The target was a GntR family transcriptional regulatory protein from the Terrabacteria group.

Target sequence (residues named without a prefix): MKQSLDHQRPIFQQIKETIEENILNDAFPEEERVPSTNEFAKMYRINPATAAKGINQLVDHGILYKKRGIGMFVCAGAKEVLLTQRKEEFYNRFIVPLKKEAQHLGITVNELKELLDKGEIK

Starting antibody Fv (heavy chain H: and light chain L:, each numbered sequentially): VH: QVQLQQSGPRLVRPSQTLSLTCAISGDSINNLRIFWSWIRQSPSRGLEWLGRTSRFGRSDNKYAVSVESRITVNPDTSRNQFTLQLNSVTPEDTALYYCARTNVDPGGLFLFDYWGQGTLVTVSS VL: QSALTQPASVSGSPGQSITISCTGTSSDIGRHNFVHWYQQHPDKAPKVLLYEVNKRPSGVSSRFSGSKSGNTASLTISGLQAEDQADYHCQSYDSSRGYVFGGGTKLTVL

Computed backbone of the complex, before any changes:
Amino acid sequence: MKQSLDHQRPIFQQIKETIEENILNDAFPEEERVPSTNEFAKMYRINPATAAKGINQLVDHGILYKKRGIGMFVCAGAKEVLLTQRKEEFYNRFIVPLKKEAQHLGITVNELKELLDKGEIK
Amino acid sequence: QVQLQQSGPRLVRPSQTLSLTCAISGDSINNLRIFWSWIRQSPSRGLEWLGRTSRFGRSDNKYAVSVESRITVNPDTSRNQFTLQLNSVTPEDTALYYCARTNVDPGGLFLFDYWGQGTLVTVSS
Amino acid sequence: QSALTQPASVSGSPGQSITISCTGTSSDIGRHNFVHWYQQHPDKAPKVLLYEVNKRPSGVSSRFSGSKSGNTASLTISGLQAEDQADYHCQSYDSSRGYVFGGGTKLTVL
């Protein structure tokens, strides 16, 4: 779980990302409770309305659900949905532009595969 | 319309590898929101999910514990199909094998919405 | 054997209502609403009948309905007809075991 916020990015987005990360790494299991809007606001010392904005987006996207005033819970299947969304974004944000730029530079698909195989991630 | 067409041998000898292919029409193996599975059916065990794959292959692969040491499911993106390989078969692997599709849209998670026609595979000497 | 428990057979007369049960655990049927039902006629592949407990795909008669309570899901067929004679399979999902099926129920229309 992140300990501090990046003041250069919207705080509600960082709350959303923190919850997503904890779902993906199983710190927030499916069908189990996550911290409430007020608990997040207290934990990060932010306005509850800001925390609510991030949490409500996850509710709107079928990742969290509210249980009558008991709290917020991770939807069943949320990890699969979130992983799929992240992989789709990965493909569209990185792979598609990579292939387009390679084509522009005259790099063949086979050459691109070789670059990836020999490249190091640092 | 999505259709799944299976092919492969119907008789396999013990200790050999069972190999089946599922050809896809009306959809694409490259669909980023779809998983492709193999399921088998026998009188003693009923329907039994074996494993799944996706466009992303290994990172999305999941296998049933009962066969995980012997099974490989792979996409074949160039031919719009996916395959099953089940190693070291015994007569207990005799079953009717199906390929099937799932999507990950919230309105149908973990649902097998399209099935192949089935292939009866007999494992016998 | 099967991860979910169904009766092996159920019978009913035309016009009656019958119910097929499917019992799992707190890690599958008891945890979420991913409970799906398939109808399988002889020599045919399974076909979606209901999904997410009680949702009907287009083309499925409203005579088929579903419910769940605790770890048990139920398929109810009202106004039983001869063409309903088939095998019925329930299915759910468990994060550690993956996709899990019942043993199947053979419905006989008398």

All structures and binding outcomes here were predictions, with no experimental measurements behind them.

## Step 1: H:104, H:109 and L:31

Changing V to S at position H:104, L to F at H:109 and R to K at L:31 made predicted affinity fall sharply. In CDR-H3, H:V104 had rested against target T84, and H:L109 against G77 and V81, while L:R31 in CDR-L1 had touched E31. The variant could not be placed reliably on the target, so its contacts were unknown. Serine may have offered too little nonpolar surface, or phenylalanine too much bulk.

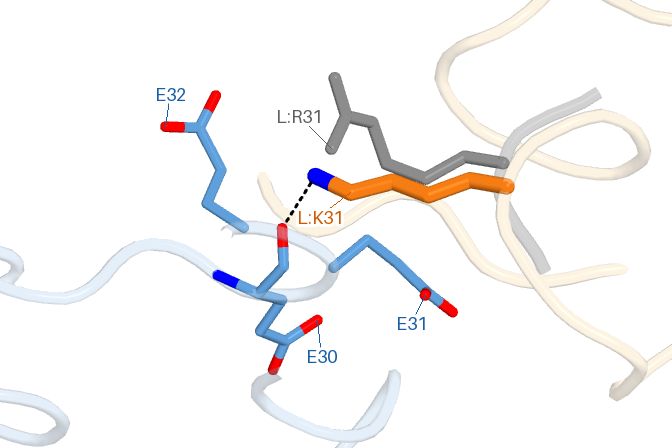
R to K at L:31, with the old side chain gray, the new one orange and target E30, E31 and E32 blue. Each close-up shows one of several predicted models, with close polar atoms joined by dashes; the text goes by what most predictions agree on, which may be fewer bonds.

## Step 2: H:33, H:60 and L:93

Substituting R to G at position H:33, D to N at H:60 and Y to F at L:93 gave a far poorer predicted binder. H:R33 in CDR-H1 and H:D60 in CDR-H2 had formed salt bridges with E88 and K87, respectively, neighbors on a target helix. L:Y93 in CDR-L3 had only grazed E80. No dependable complex emerged, and removing both charges was the likeliest cause.

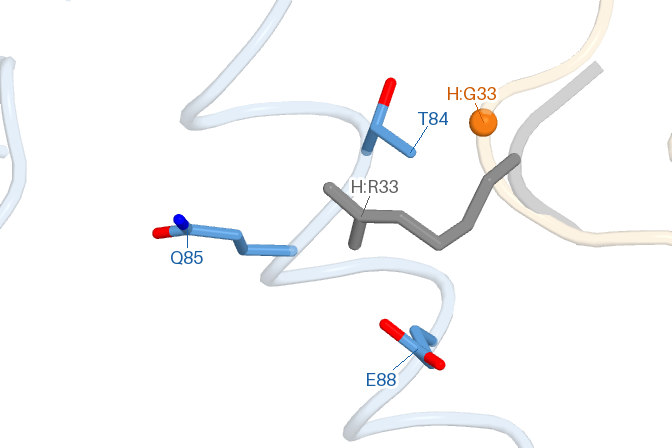
R to G at H:33, overlaid on the earlier pose, with target T84, Q85 and E88.

## Step 3: H:33 and H:60

With R to K at position H:33 and D to A at H:60, the antibody was expected to be a much weaker binder. Its placement was uncertain. Lysine kept a positive charge to offer E88, though without arginine's broad hydrogen-bonding group, whereas alanine could not pair with K87. Whether lysine alone would have been tolerated remained open.

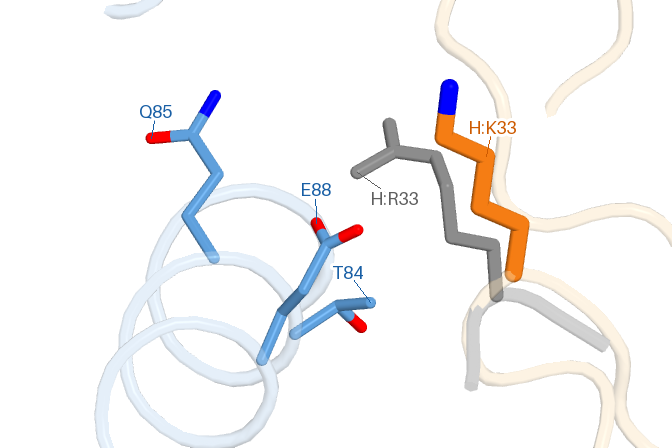
R to K at H:33, overlaid on the earlier pose, with target T84, Q85 and E88.

## Step 4: H:110 and L:31

After F to L at position H:110 and R to Y at L:31, predicted affinity fell steeply. The ring of H:F110 in CDR-H3 had lain against G77 and E80. Glycine leaves backbone exposed, which a flat ring may cover better than branched leucine, and tyrosine removed a positive charge beside E31. Without a trustworthy structure, both explanations stayed tentative.

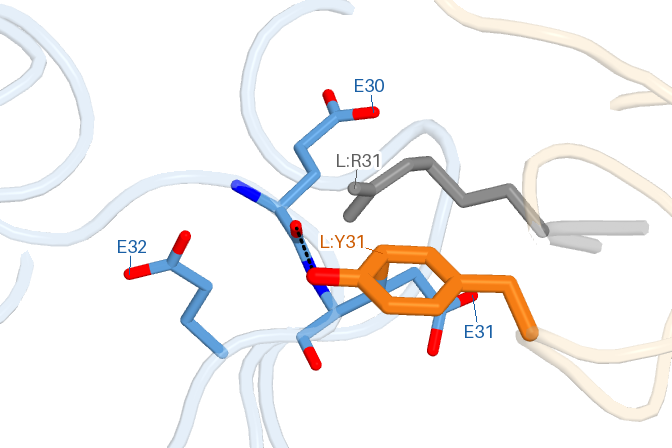
R to Y at L:31, with target E30, E31 and E32.

## Step 5: H:55 and H:60

Two CDR-H2 substitutions, R to M at position H:55 and D to W at H:60, left the design far less likely to bind, by the model. H:R55 had leaned on Y91 and hydrogen bonded to it, and H:D60 had paired with K87. The new contacts could not be established, but neither replacement had the chemistry to reproduce those polar interactions.

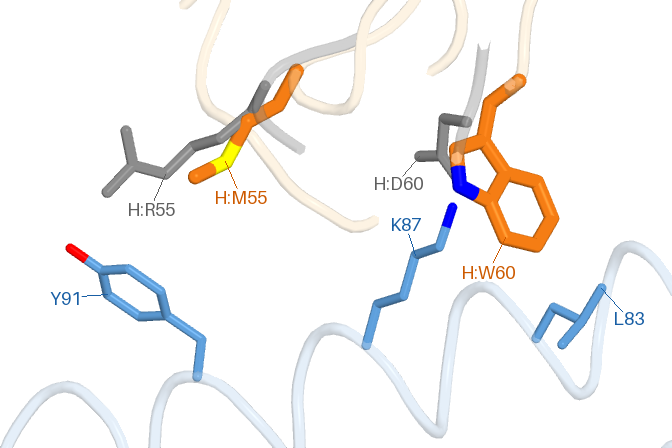
D to W at H:60 and R to M at H:55, with target L83, K87 and Y91.

## Step 6: H:32, H:35 and H:52

This step combined L to D at position H:32, F to Y at H:35 and R to M at H:52, producing a much poorer predicted binder. In CDR-H1, H:L32 had packed against E88 and Y91, while H:F35 had brushed E80. H:R52 in CDR-H2 had formed a salt bridge with E80. No reliable arrangement was found, plausibly because aspartate repelled E88 and methionine could not balance E80's charge.

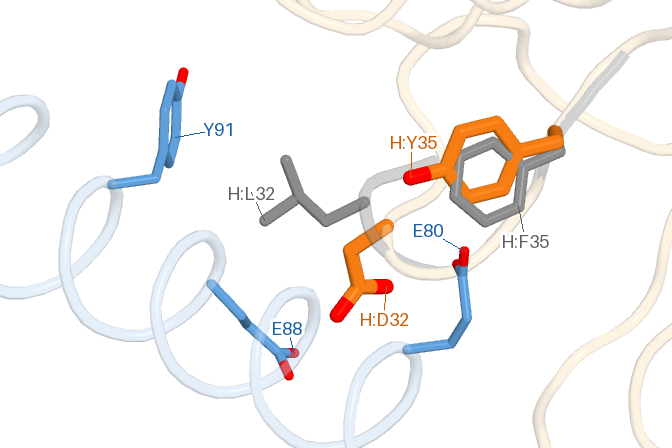
L to D at H:32 and F to Y at H:35, overlaid on the earlier pose, with target E80, E88 and Y91.

## Step 7: H:31 and H:32

With N to K at position H:31 and L to F at H:32, both in CDR-H1, predicted affinity rose, and the variant became the baseline. H:F32 met the same E88 and Y91 as leucine had, perhaps covering them more fully with its ring. H:K31 made no lasting contact, although its charge may have suited the acidic surface. The gain came even though H:R33 lost its packing against E88 and H:R55 its hydrogen bond to Y91.

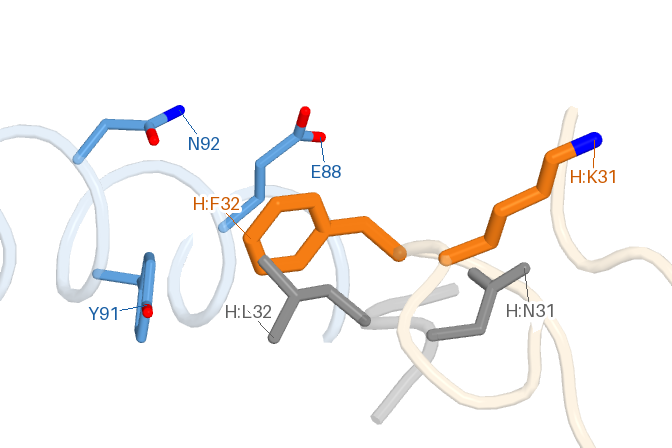
L to F at H:32 and N to K at H:31, with target E88, Y91 and N92.

## Step 8: H:32, H:55 and H:60

The substitutions were F to K at position H:32, R to V at H:55 and D to W at H:60. The result was expected to be a far weaker binder, and its binding geometry was unresolved. H:R55 only skimmed Y91 in this baseline, so losing the ring against E88 and Y91 and the salt bridge to K87 probably mattered more.

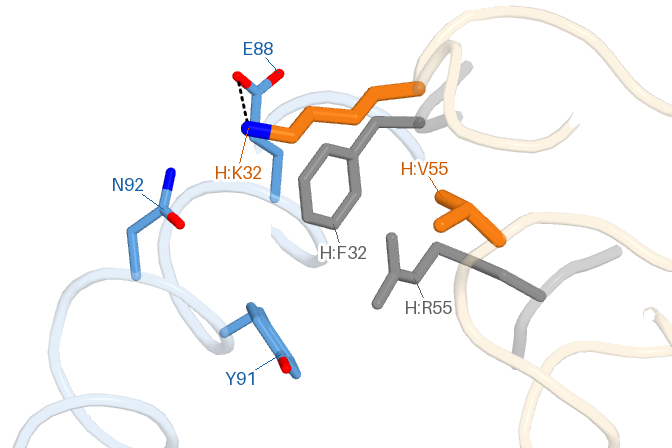
F to K at H:32 and R to V at H:55, with target E88, Y91 and N92.

## Step 9: H:32, H:52 and H:110

Changing F to T at position H:32, R to N at H:52 and F to Y at H:110 caused a large fall in predicted affinity. Threonine offered less surface to E88 and Y91, asparagine had no charge for E80, and tyrosine added a hydroxyl to the ring that had covered G77 and E80. With no credible complex, these effects could not be separated.

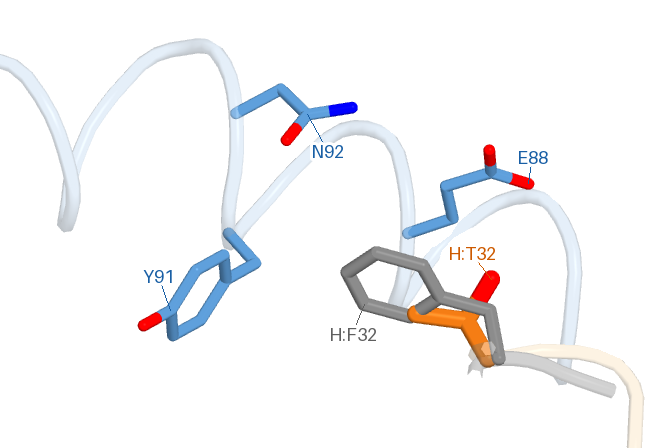
F to T at H:32, with target E88, Y91 and N92.

## Step 10: H:55 and L:34

A variant carrying R to P at position H:55 and F to K at L:34 was a poorer predicted binder. L:F34 in CDR-L1 had sat against A76 in a target loop, which lysine scarcely reached. Proline gave up the slight contact with Y91 and may have distorted CDR-H2, since H:S59 lost its hydrogen bond to K87. New packing of H:F56 against T84 and L:Y93 against A76 did not compensate.

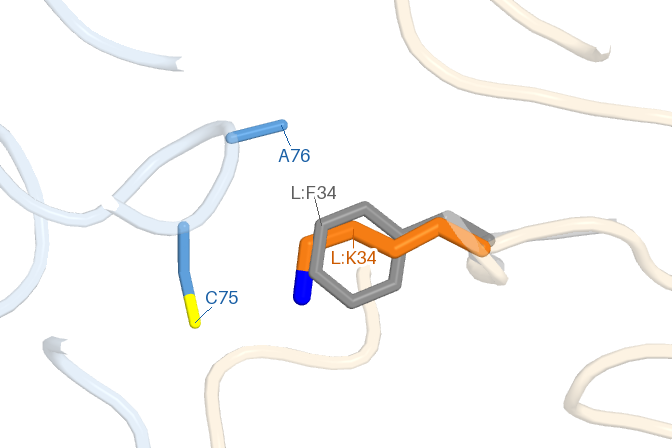
F to K at L:34, with the old binder overlaid on the new pose beside target C75 and A76.

## Step 11: H:32 and L:31

Reverting F to L at position H:32, together with R to K at L:31, lowered predicted affinity. Leucine still met E88 and Y91, and H:R55 regained packing against Y91. Lysine still touched E31 but lacked arginine's hydrogen bond to the E30 backbone. A salt bridge between H:K62 and E80 also disappeared, so lost polar contacts may have contributed.

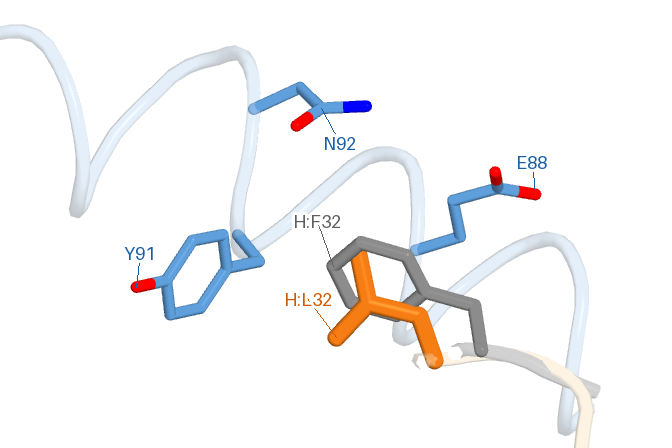
F to L at H:32, with target E88, Y91 and N92.

## Step 12: H:32 and H:110

When F to L at position H:32 was paired with F to T at H:110, the design was much less likely to bind, by the model. The rings that had covered E88 and Y91, and G77 and E80, were both gone, and no convincing placement remained. Leucine at H:32 had supported a defined complex before, which cast more suspicion on the small, polar threonine.

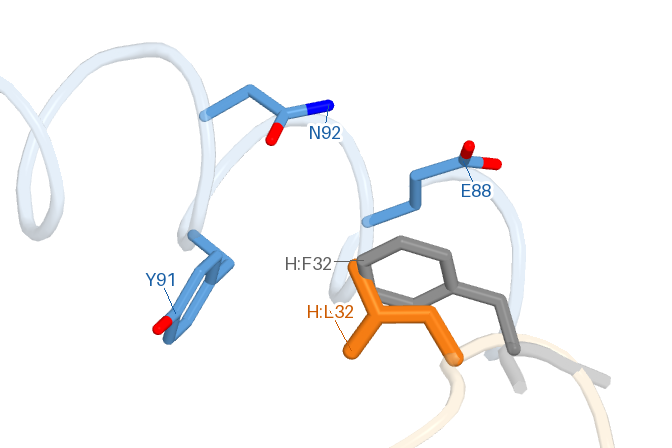
F to L at H:32, with target E88, Y91 and N92.

## Step 13: H:102 and L:34

Substituting T to V at position H:102 and F to Y at L:34 gave a better predicted binder, and both substitutions entered the baseline. Tyrosine kept the ring against A76 and added a hydrogen bond to its backbone, a plausible source of the gain. H:R55 recovered its packing and hydrogen bond with Y91, and L:Y93 settled against G77. Neither residue at H:102, in CDR-H3, consistently touched the target, although an indirect effect was possible.

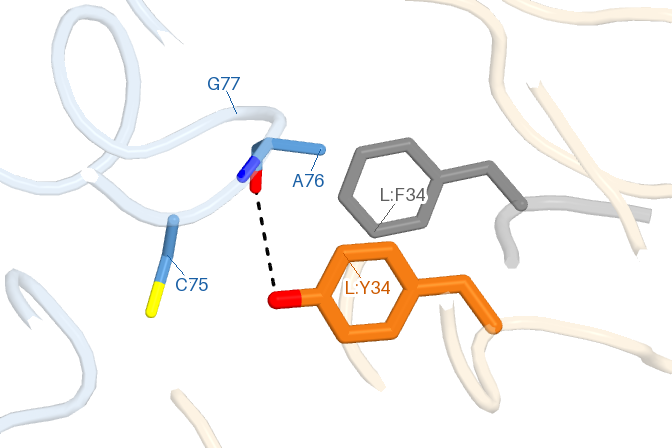
F to Y at L:34, with target C75, A76 and G77.

## Step 14: H:106 and L:31

After P to G at position H:106 and R to K at L:31, the antibody was expected to be a weaker binder. H:P106 had lightly touched H61, G62 and V81; glycine made no steady contact and may have loosened CDR-H3. Lysine stayed against E31 but lost arginine's salt bridge despite having the same charge. Elsewhere, H:F35 gained packing against E80, while H:R55 lost its packing and hydrogen bond with Y91.

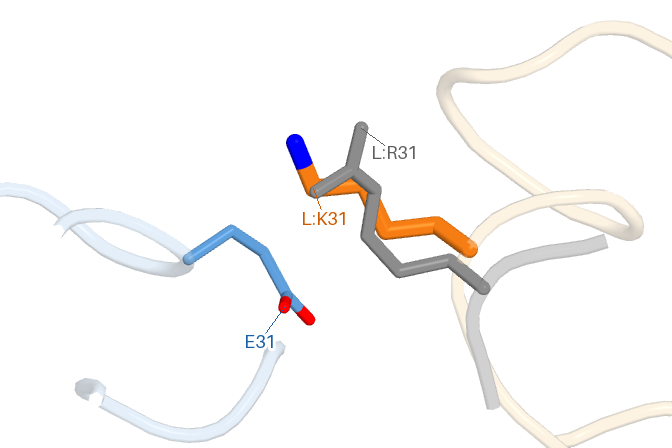
R to K at L:31, with target E31.

## Step 15: H:32 and L:34

Two reversions, F to L at position H:32 and Y to F at L:34, sent predicted affinity far below the baseline. Leucine kept E88 but this time no longer packed against Y91. Phenylalanine stayed against A76 without the backbone hydrogen bond. The loss suggested that the H:32 ring, the L:34 hydroxyl or both had contributed to the earlier gains.

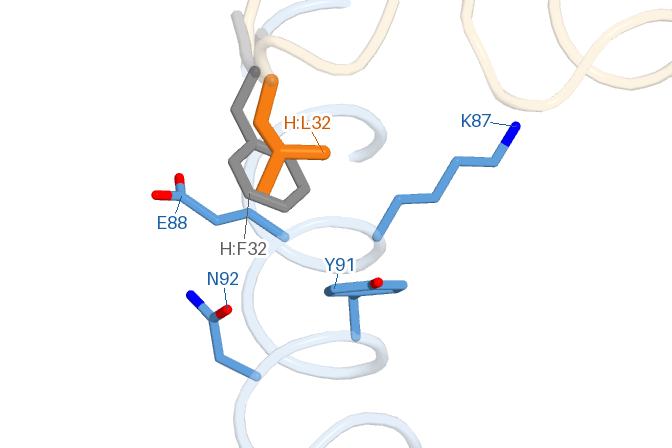
F to L at H:32, with target K87, E88, Y91 and N92.

## Step 16: H:108, L:28 and L:94

Changing G to Q at position H:108, D to V at L:28 and D to A at L:94 made the design more likely to bind, by the model, and it became the baseline. These sites, in CDR-H3, CDR-L1 and CDR-L3, had made no persistent target contact, and afterward only L:A94 grazed E31. Elsewhere, H:P106 gained packing against H61 and H:F110 against V81. L:S27 formed a hydrogen bond to E31, while L:R31 stopped packing there. Removing two aspartates may have eased repulsion from E30 and E31, though no substitution was tested alone.

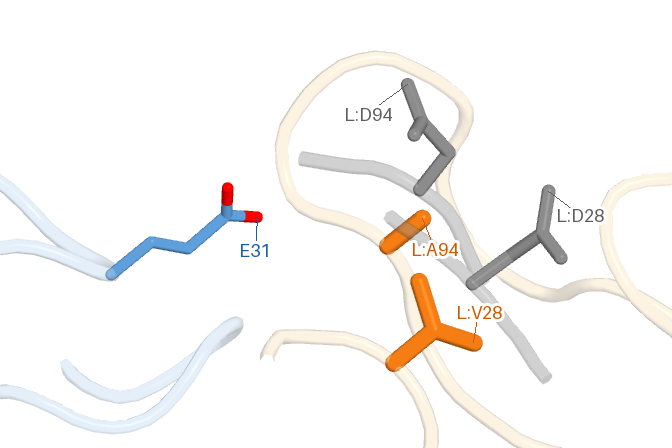
D to A at L:94 and D to V at L:28, with target E31.

## Step 17: H:110 and L:34

With F to Y at position H:110 and Y to R at L:34, predicted affinity fell. H:Y110 kept G77 and E80 and hydrogen bonded to E80, but lost V81. L:R34 preserved the bond to the A76 backbone without the ring's packing against C75 and A76. Other CDR-H3 residues gained packing, yet L:S27 lost its hold on E31 and the L:G30 backbone its bond to Y65. Hydrogen bonds at the two edited sites apparently could not offset these losses.

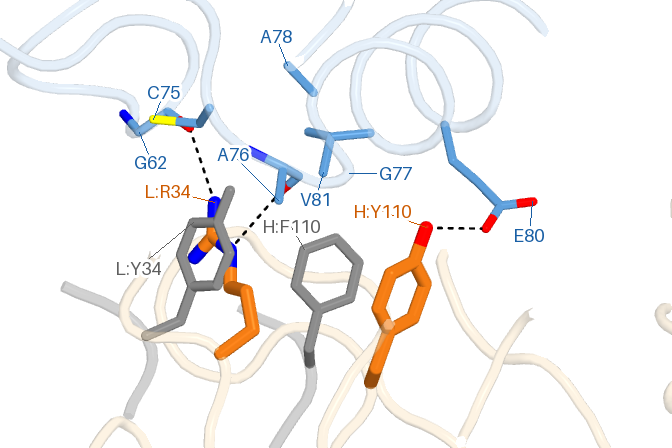
F to Y at H:110 and Y to R at L:34, with target G62, C75, A76, G77, A78, E80 and V81.

The best design was the baseline from step 16, expected to be a far stronger binder than the start. It carried H:K31, H:F32, H:V102, H:Q108, L:V28, L:Y34 and L:A94.

Final sequence: VH: QVQLQQSGPRLVRPSQTLSLTCAISGDSINKFRIFWSWIRQSPSRGLEWLGRTSRFGRSDNKYAVSVESRITVNPDTSRNQFTLQLNSVTPEDTALYYCARVNVDPGQLFLFDYWGQGTLVTVSS VL: QSALTQPASVSGSPGQSITISCTGTSSVIGRHNYVHWYQQHPDKAPKVLLYEVNKRPSGVSSRFSGSKSGNTASLTISGLQAEDQADYHCQSYASSRGYVFGGGTKLTVL

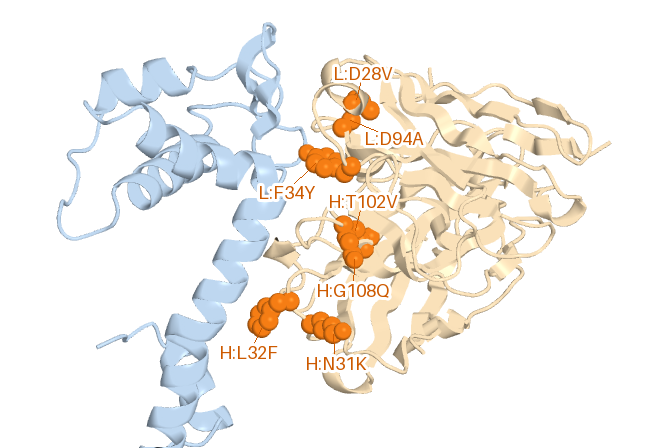
The final complex, with the target pale blue, the binder pale orange and side chains differing from the start as orange spheres.

## What the predictions favored

The predictions favored three aromatic side chains: phenylalanine at H:32 against E88 and Y91, phenylalanine at H:110 against G77, E80 and V81, and tyrosine at L:34, which both covered C75 and A76 and bonded to the A76 backbone. Along the target helix they favored complementary charges, pairing H:R52 with E80, H:D60 with K87 and H:R33 with E88. Nonpolar H:V104, H:P106 and H:L109 together covered H61, G62 and V81. Near E30 and E31, the preferred light chain had fewer aspartates and offered hydrogen bonds from L:S27 and L:S95, while L:R31 lay against Y65 and F73.

The changes to avoid, by the model, were removing the salt-bridging charges, exchanging the three rings for aliphatic, small polar or charged side chains, and replacing L:R31, even with lysine. Variants with tyrosine at H:110 or without arginine at H:55 also fared worse. Because every step combined substitutions, each preference for a single position remained an inference.